Side-chain changes in a minibinder against Marinococcus ADP-ribose pyrophosphatase

The starting design was a 71-residue minibinder that laid two helices against ADP-ribose pyrophosphatase from Marinococcus, covering a patch of strands along with a nearby loop and helix. All structures and binding outcomes here were computed from modelled interfaces, and none was measured.

Target sequence: MDEEQAQGEHVISDHRGRKYITLDEPDGVVVLAKKEDAFLLIRQYRPAVDAVVVQLPGGGVEPGETLVQAARRELAEETGYTCGDLSYLGTMLPASWRSNDSTHIFFTDNLNVQQEQQLEDHENIQVYVLPITECIHKVKNNTFSDGELSFALFQAHLHGYLPIYG

Starting binder sequence: MSKEYQVQLIDEIIEILEYSKDLPKSTQEYIIAVNLGNVEKLKGVDIKEPDEAIKELKKVKKKLEEEIKKE

Co-folded model of the target and the binder:
Amino acid sequence: MDEEQAQGEHVISDHRGRKYITLDEPDGVVVLAKKEDAFLLIRQYRPAVDAVVVQLPGGGVEPGETLVQAARRELAEETGYTCGDLSYLGTMLPASWRSNDSTHIFFTDNLNVQQEQQLEDHENIQVYVLPITECIHKVKNNTFSDGELSFALFQAHLHGYLPIYG
Amino acid sequence: MSKEYQVQLIDEIIEILEYSKDLPKSTQEYIIAVNLGNVEKLKGVDIKEPDEAIKELKKVKKKLEEEIKKE
């Protein structure tokens, strides 16, 4: 990533020297997208953890967007898929001890396949589709470590969209 | 991407296809089509059965592993 810290990031210190990150645009969105018995996910290399990770499609909310607009835009940009209804599952605070980041989690079971598009606008992003049973198994055995994915699965279960196996 | 990265991706896709074998055929075809699109030598190849896709992925993996050994 050529970009230094994104514009609108501020490191501040409290009176005890603890450092916090305050973002001018702290809202992000992700989408748990289910089609049949499979989830539509993304796979990419993340420099911050020096690893390939499997995550939900998503990204930052742009000025002037609603959360739903951002969720639809990010899903389309990263995967090439559009969706019908989106259901709000809740808001996750990824690291409230360190930053004001908020991630708003959405679910859809109404995924539209327009054209088979290789959305490789980012060199490190692959569209990754896997059976729900495999996804749950890999969260359970910690092969998948992404917090937003785990939060979304749990919330989808609590809302009745997703039975939990095993 | 590096050849090692591609081998890892192929191993992951093979496992996905193994999990898919008890799903409906339309779901299997969807899973195959999207995931094989991530493998350069299999882009656009019309494979509809998980076992056939796994066989082709193993061929690509073997070739990559041979190329890694030559480095």
């Amino acid at each position: 990533m050529d970009e230094e810290q994104a514009q609108g990031e501020h490191v501040i210190s409290d009176h005890r020297g603890r450092k916090y990150i305050t973002l001018d645009e702290p809202d992000g969105v992700v989408v748990l997208a289910k089609k049949e018995d499979a989830f539509l996910l993304i796979r990419q290399y993340r420099p911050a953890v020096d690893a390939v990770v499997v995550q939900l499609p998503g990204g930052g909310v742009e000025p002037g967007e609603t959360l739903v607009q951002a969720a639809r835009r990010e899903l389309a940009e990263e995967t090439g898929y559009t969706c019908g209804d989106l259901s709000y599952l809740g808001t996750m605070l990824p690291a409230s001890w360190r930053s004001n980041d908020s991630t708003h989690i959405f679910f859809t079971d109404n995924l539209n396949v327009q054209q088979e598009q290789q959305l490789e606008d980012h060199e490190n992003i692959q569209v990754y589709v896997l059976p729900i049973t495999e996804c749950i198994h890999k969260v359970k055995n910690n092969t998948f470590s992404d917090g937003e994915l785990s939060f979304a699965l749990f919330q989808a279960h609590l809302h009745g969209y997703l039975p939990i196996y095993g | 991407m590096s050849k090692e990265y591609q081998v890892q991706l192929i191993d992951e896709i093979i496992e996905i296809l193994e999990y898919s074998k008890d799903l409906p055929k339309s779901t299997q075809e969807y899973i195959i089509a999207v995931n094989l699109g991530n493998v350069e030598k299999l882009k656009g190849v019309d494979i509809k059965e998980p076992d056939e896709a796994i066989k082709e992925l193993k061929k690509v993996k073997k070739k990559l592993e041979e190329e890694i050994k030559k480095e």

Along the binder's first helix, Tyr5, Leu9 and Glu12 gathered around target Arg43, while Ile16 and Tyr19 followed the target surface from Tyr128 to Glu134. On the second helix, Tyr30, Ile31 and Val34 covered a largely nonpolar patch around target Val129. Binder Asn35 and Asn38 hydrogen-bonded to the backbone of that same target strand.

The first mutant combined N35T and K43S. Binder Asn35 had bonded to the backbone of target Val129, and Lys43 had formed a salt bridge with target Glu120. Predicted binding was greatly reduced, and the starting design remained the baseline. The mutant could not be placed reliably on the target. Threonine may be too short to reach the strand, but the loss of the lysine could also have mattered.

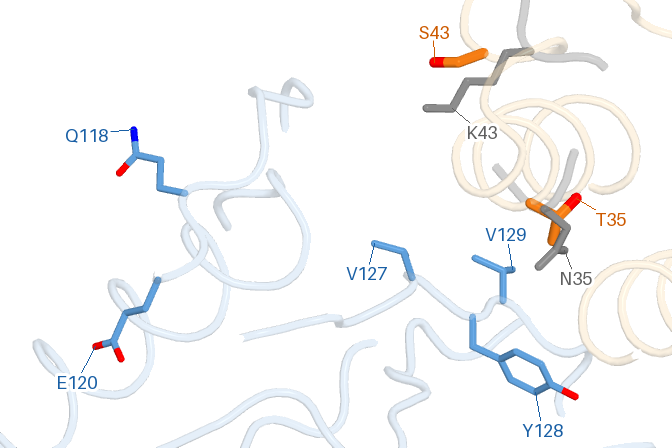
N35T and K43S near target Glu120 and Val129, with old side chains gray, new ones orange and target residues blue. Each close-up shows one of several predicted models, with close polar atoms joined by dashes; the text goes by what most predictions agree on, which may be fewer bonds.

L23D and T27R replaced a leucine resting on target Pro131 and a threonine hydrogen-bonded to target Glu36. The pair was predicted to be strongly deleterious. With no trustworthy binding arrangement to inspect, a charge beside the nonpolar proline and the loss of threonine's bonds were both plausible causes.

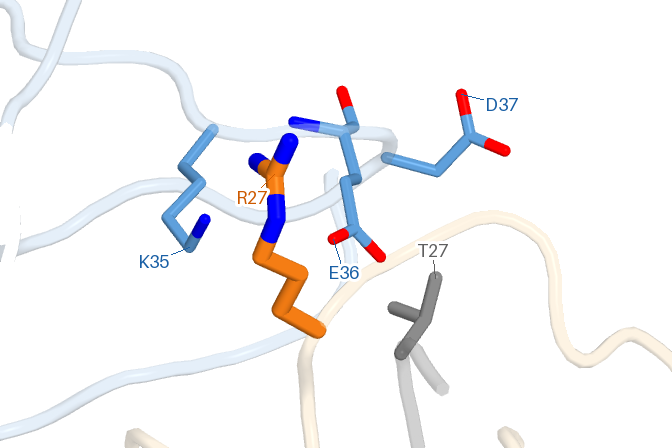
T27R, overlaid on the earlier design's pose, beside target Lys35, Glu36 and Asp37.

L9F and I16A altered the first helix, where Leu9 had touched target Arg43 and Ile16 had lain against target Tyr128 and Leu130. Predicted binding improved, and both changes entered the baseline. Phe9 reached target Arg43, Gln126 and Tyr128, while Ala16 kept only the Leu130 contact. Binder Tyr5 gave up its hydrogen bonds to target Arg43 and Gln126 and met target Tyr45. The broad phenyl ring may have more than replaced the packing lost at position 16, although neither change was tested alone.

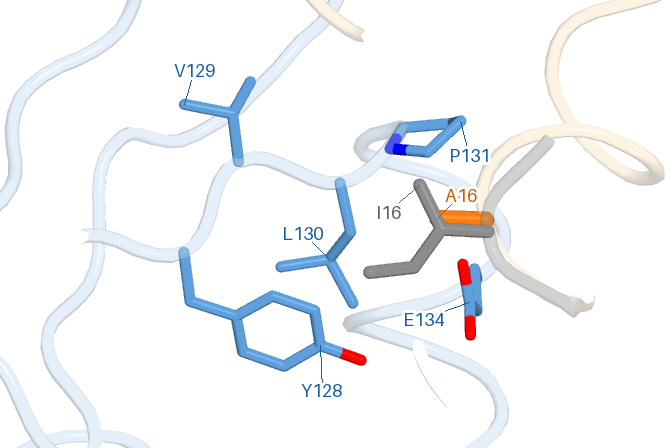
I16A facing target Tyr128, Leu130 and Glu134.

N35Y put an aromatic ring in place of the asparagine that bonded to and touched target Val129. Predicted affinity was much lower. Tyr35 still bonded to that backbone and also met target Tyr128, but binder Val34 and Asn38 lost their contacts with target Val127, and Ala16 left target Leu130. The larger residue probably propped its neighbours away from the strand.

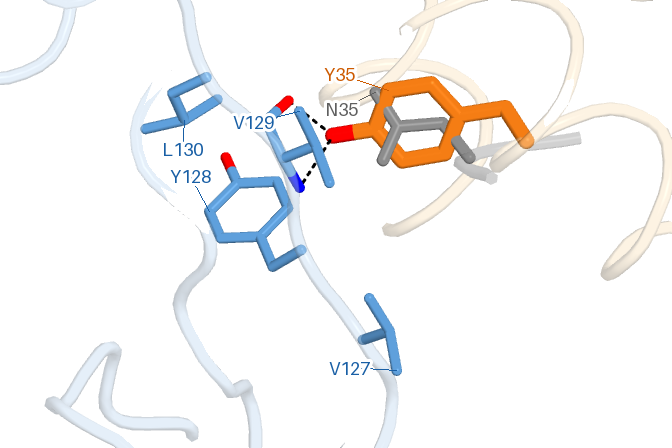
N35Y alongside the target strand from Val127 to Leu130.

D46N removed the charge from a binder loop residue that had no lasting contact with the target. The change was predicted to be neutral and was not kept. Asn46 likewise stayed clear of the interface, which probably explains the indifference.

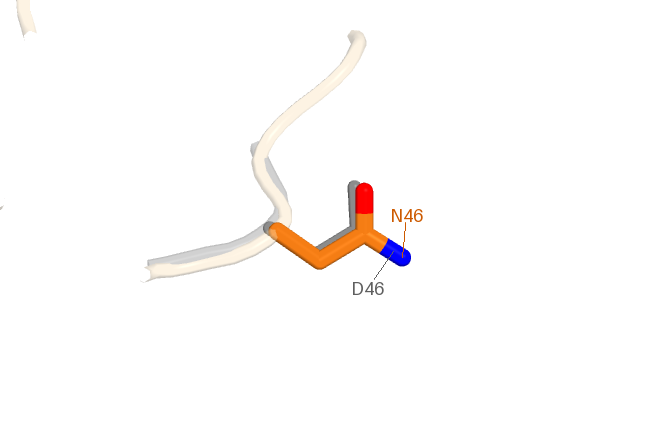
D46N, with no target residue near enough to be shown.

E12D and A16Y were tried together. Binder Glu12 had paired with target Arg43 and touched Tyr128, and binder Ala16 had contacted target Leu130. This mutant was predicted to weaken binding severely, and its position on the target was uncertain. Tyrosine may have crowded the strand, or aspartate may have fallen short of the arginine; this mutant alone could not distinguish the two.

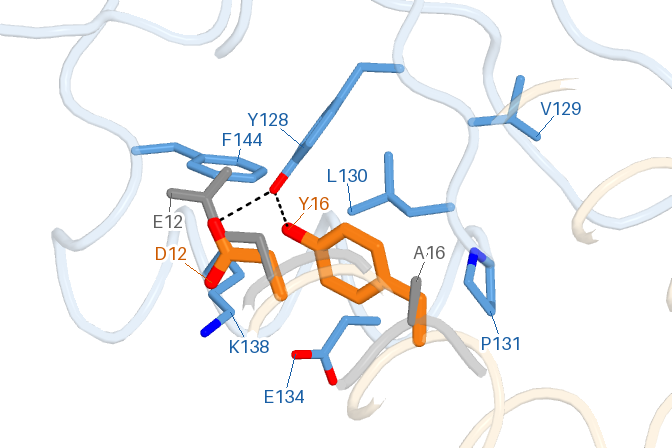
A16Y and E12D with target Tyr128, Leu130, Glu134 and Lys138.

P24S changed a loop proline that only grazed target Asp37. Predicted affinity was higher, and Ser24 was carried forward. The serine formed a hydrogen bond with target Glu36. That bond may have helped, but so might freeing the loop from proline's rigid backbone.

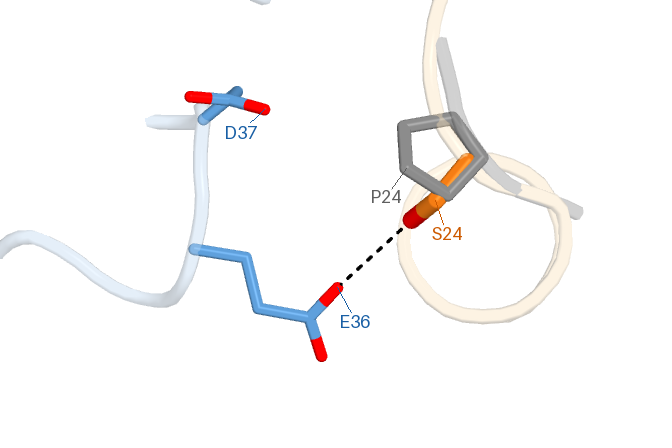
P24S next to target Glu36 and Asp37.

F9E and L23F replaced the ring spanning target Arg43, Gln126 and Tyr128 and the leucine against target Asp37 and Pro131. Predicted binding was reduced. Glu9 made a salt bridge with target Arg43 and a hydrogen bond with Gln126, but no longer reached Tyr128. Phe23 added target Thr133, while binder Ser24 and Thr27 lost bonds to target Glu36. The new polar contacts may have been a poor trade for aromatic packing, or the bulkier residue may have displaced the loop.

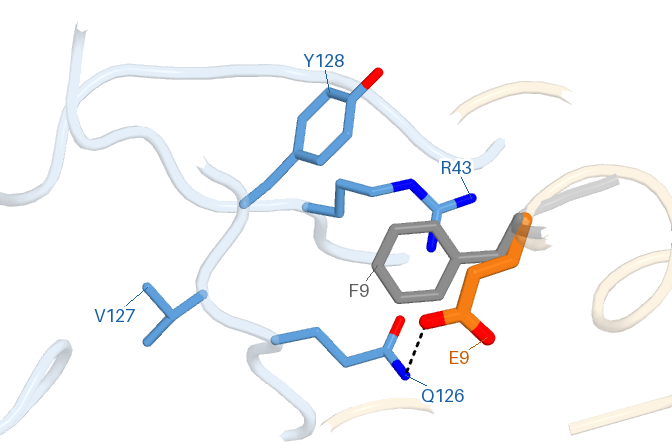
F9E among target Arg43, Gln126 and Tyr128.

F9Y and I31L added a hydroxyl to the same ring and reshaped a side chain that had touched target Ala38 and Pro131. Together they were predicted to be deleterious. Tyr9 retained the ring's contacts and bonded to the backbone of target Val127. Leu31 exchanged target Ala38 for Val129, and binder Thr27 lost its backbone bond to target Glu36. A poorer leucine fit or the cost of burying a hydroxyl could each explain the result.

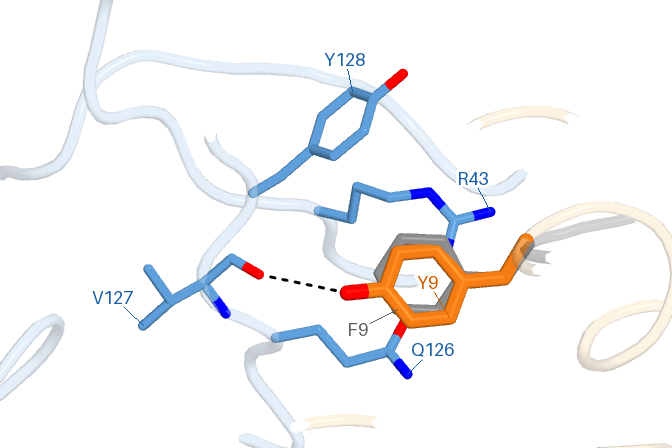
F9Y with target Arg43, Gln126, Val127 and Tyr128.

E12I and V34R replaced the glutamate paired with target Arg43 and the valine seated on target Val127 and Val129. Predicted affinity was far lower than for the baseline. Ile12 touched target Arg43 and Tyr128 but could form no salt bridge, Arg34 kept only target Val129, and binder Phe9 slipped off the arginine. Removing a charge partner and putting a long, charged residue on a nonpolar patch may both have contributed.

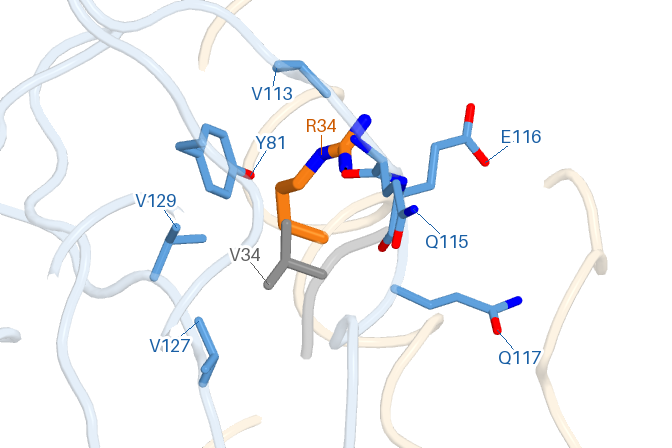
V34R near target Tyr81, Val127 and Val129.

V45S changed a binder loop residue with no consistent target partner. Predicted binding was essentially unchanged, and the baseline kept valine. Ser45 found no partner either. The bonds from binder Ser24 and the Thr27 backbone to target Glu36 disappeared at no evident cost, suggesting that the earlier gain from P24S did not rest on its hydrogen bond alone.

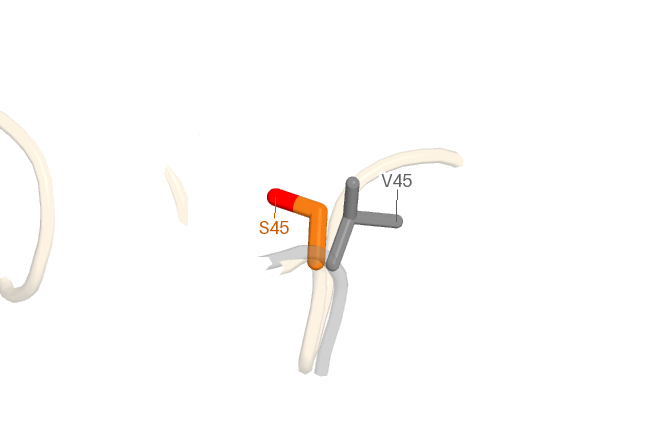
V45S, with no target residue within drawing distance.

A16N introduced an amide where alanine had touched target Leu130. It was predicted to weaken binding. Asn16 hydrogen-bonded to target Tyr128 and Glu134 but left Leu130; binder Asn35 also lost its packing against target Val129, and Ser24 its bond to target Glu36. An amide must shed water to enter an interface, and its new bonds may not have repaid that cost.

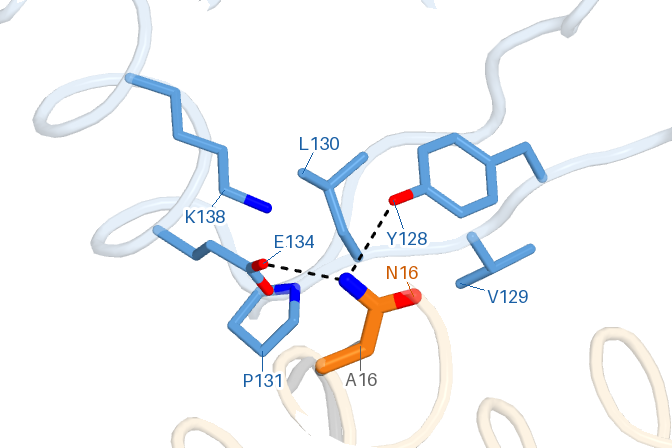
A16N opposite target Tyr128, Leu130 and Glu134.

Y30W enlarged a ring that lay among target Lys35, Ala38, Tyr81 and Val129. The change was predicted to be beneficial and joined the baseline. Trp30 preserved those contacts, extended to target Leu40 and Leu111, and hydrogen-bonded to Tyr81. Binder Ile31 also gained target Val129. The indole probably filled this mostly hydrophobic site more completely, outweighing contacts lost at binder Ala16 and Thr27.

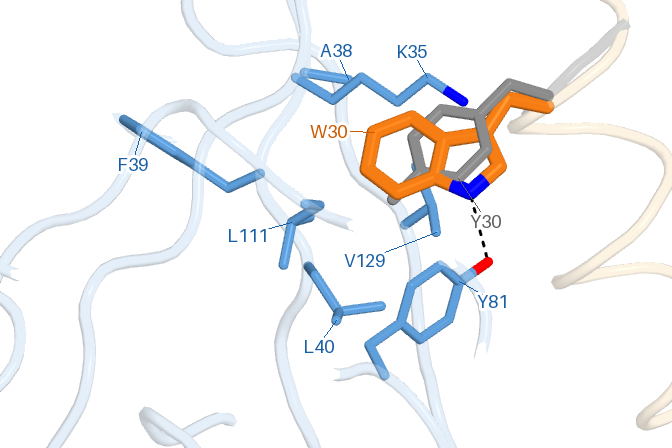
Y30W amid target Lys35, Ala38, Leu40, Tyr81, Leu111 and Val129.

E12D, now on its own, shortened the acidic partner of target Arg43. Predicted binding was about the same, and Glu12 stayed. Asp12 maintained the salt bridge, so either length appeared adequate. Although the baseline had since changed, this pointed to A16Y as the likelier cause of the large loss when the two were combined.

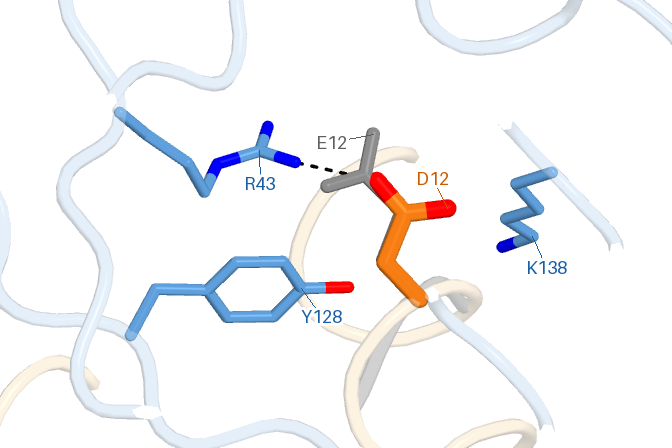
E12D with target Arg43, Tyr128 and Lys138.

Y19N replaced a ring lying across target Pro131, Thr133 and Glu134. It was predicted to be neutral and was not adopted. Asn19 touched and hydrogen-bonded to target Glu134, perhaps compensating for the lost ring contacts.

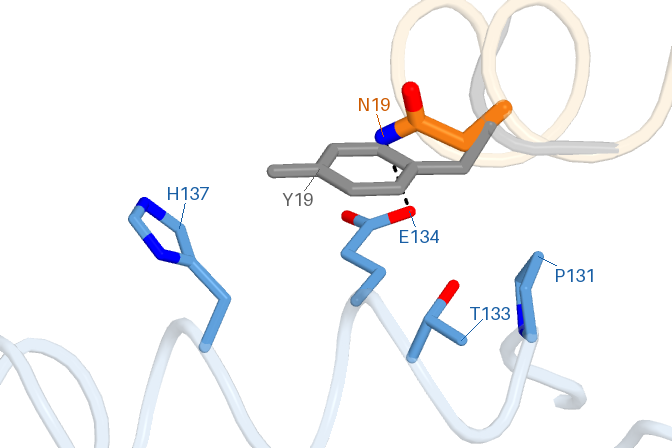
Y19N beside target Pro131, Thr133 and Glu134.

Y19N was then paired with N38G, removing both that ring and the side chain bonded to the backbone of target Val127. Predicted binding was roughly unchanged, and the baseline stood. Asn19 again bonded to target Glu134, while Gly38 merely brushed target Gln126. The Asn38 bond appeared dispensable, though new contacts from binder Tyr5 to target Tyr45 and from binder Glu12 to target Tyr128 may have offset its loss.

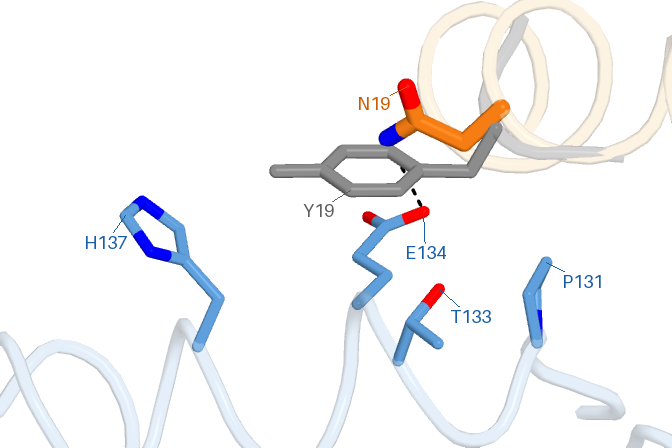
Y19N in the double mutant, near target Pro131, Thr133, Glu134 and His137.

The best design overall was the baseline reached with Y30W, which also carried L9F, I16A and P24S. Its predicted binding was greatly improved over the start, and its interface was modelled with confidence.

Final binder sequence: MSKEYQVQFIDEIIEALEYSKDLSKSTQEWIIAVNLGNVEKLKGVDIKEPDEAIKELKKVKKKLEEEIKKE

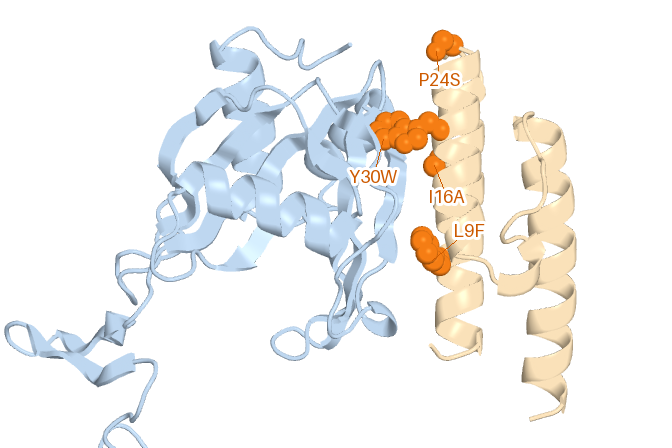
The whole final complex, with the target pale blue, the binder pale orange and side chains that differ from the start as orange spheres.

Against this target, the predictions favored two aromatic anchors: tryptophan at binder position 30, reaching target Leu40, Tyr81 and Leu111, and phenylalanine at position 9, across target Arg43, Gln126 and Tyr128. The phenylalanine's gain came together with alanine at position 16, and serine was preferred to proline at position 24. Along the target strand, the favored designs kept a compact asparagine at binder position 35. They also kept nonpolar Ile31 and Val34 and an acid at position 12 facing target Arg43, though the evidence that these were needed came from paired changes. Binder positions 19, 38, 45 and 46 tolerated the substitutions tried.

The predictions disfavored a bulky ring at binder position 35, asparagine and probably tyrosine at 16 and, less certainly, new charges at 9, 23, 27 or 34. Extra hydrogen bonds were an unreliable guide, since several mutants gained them while predicted affinity fell.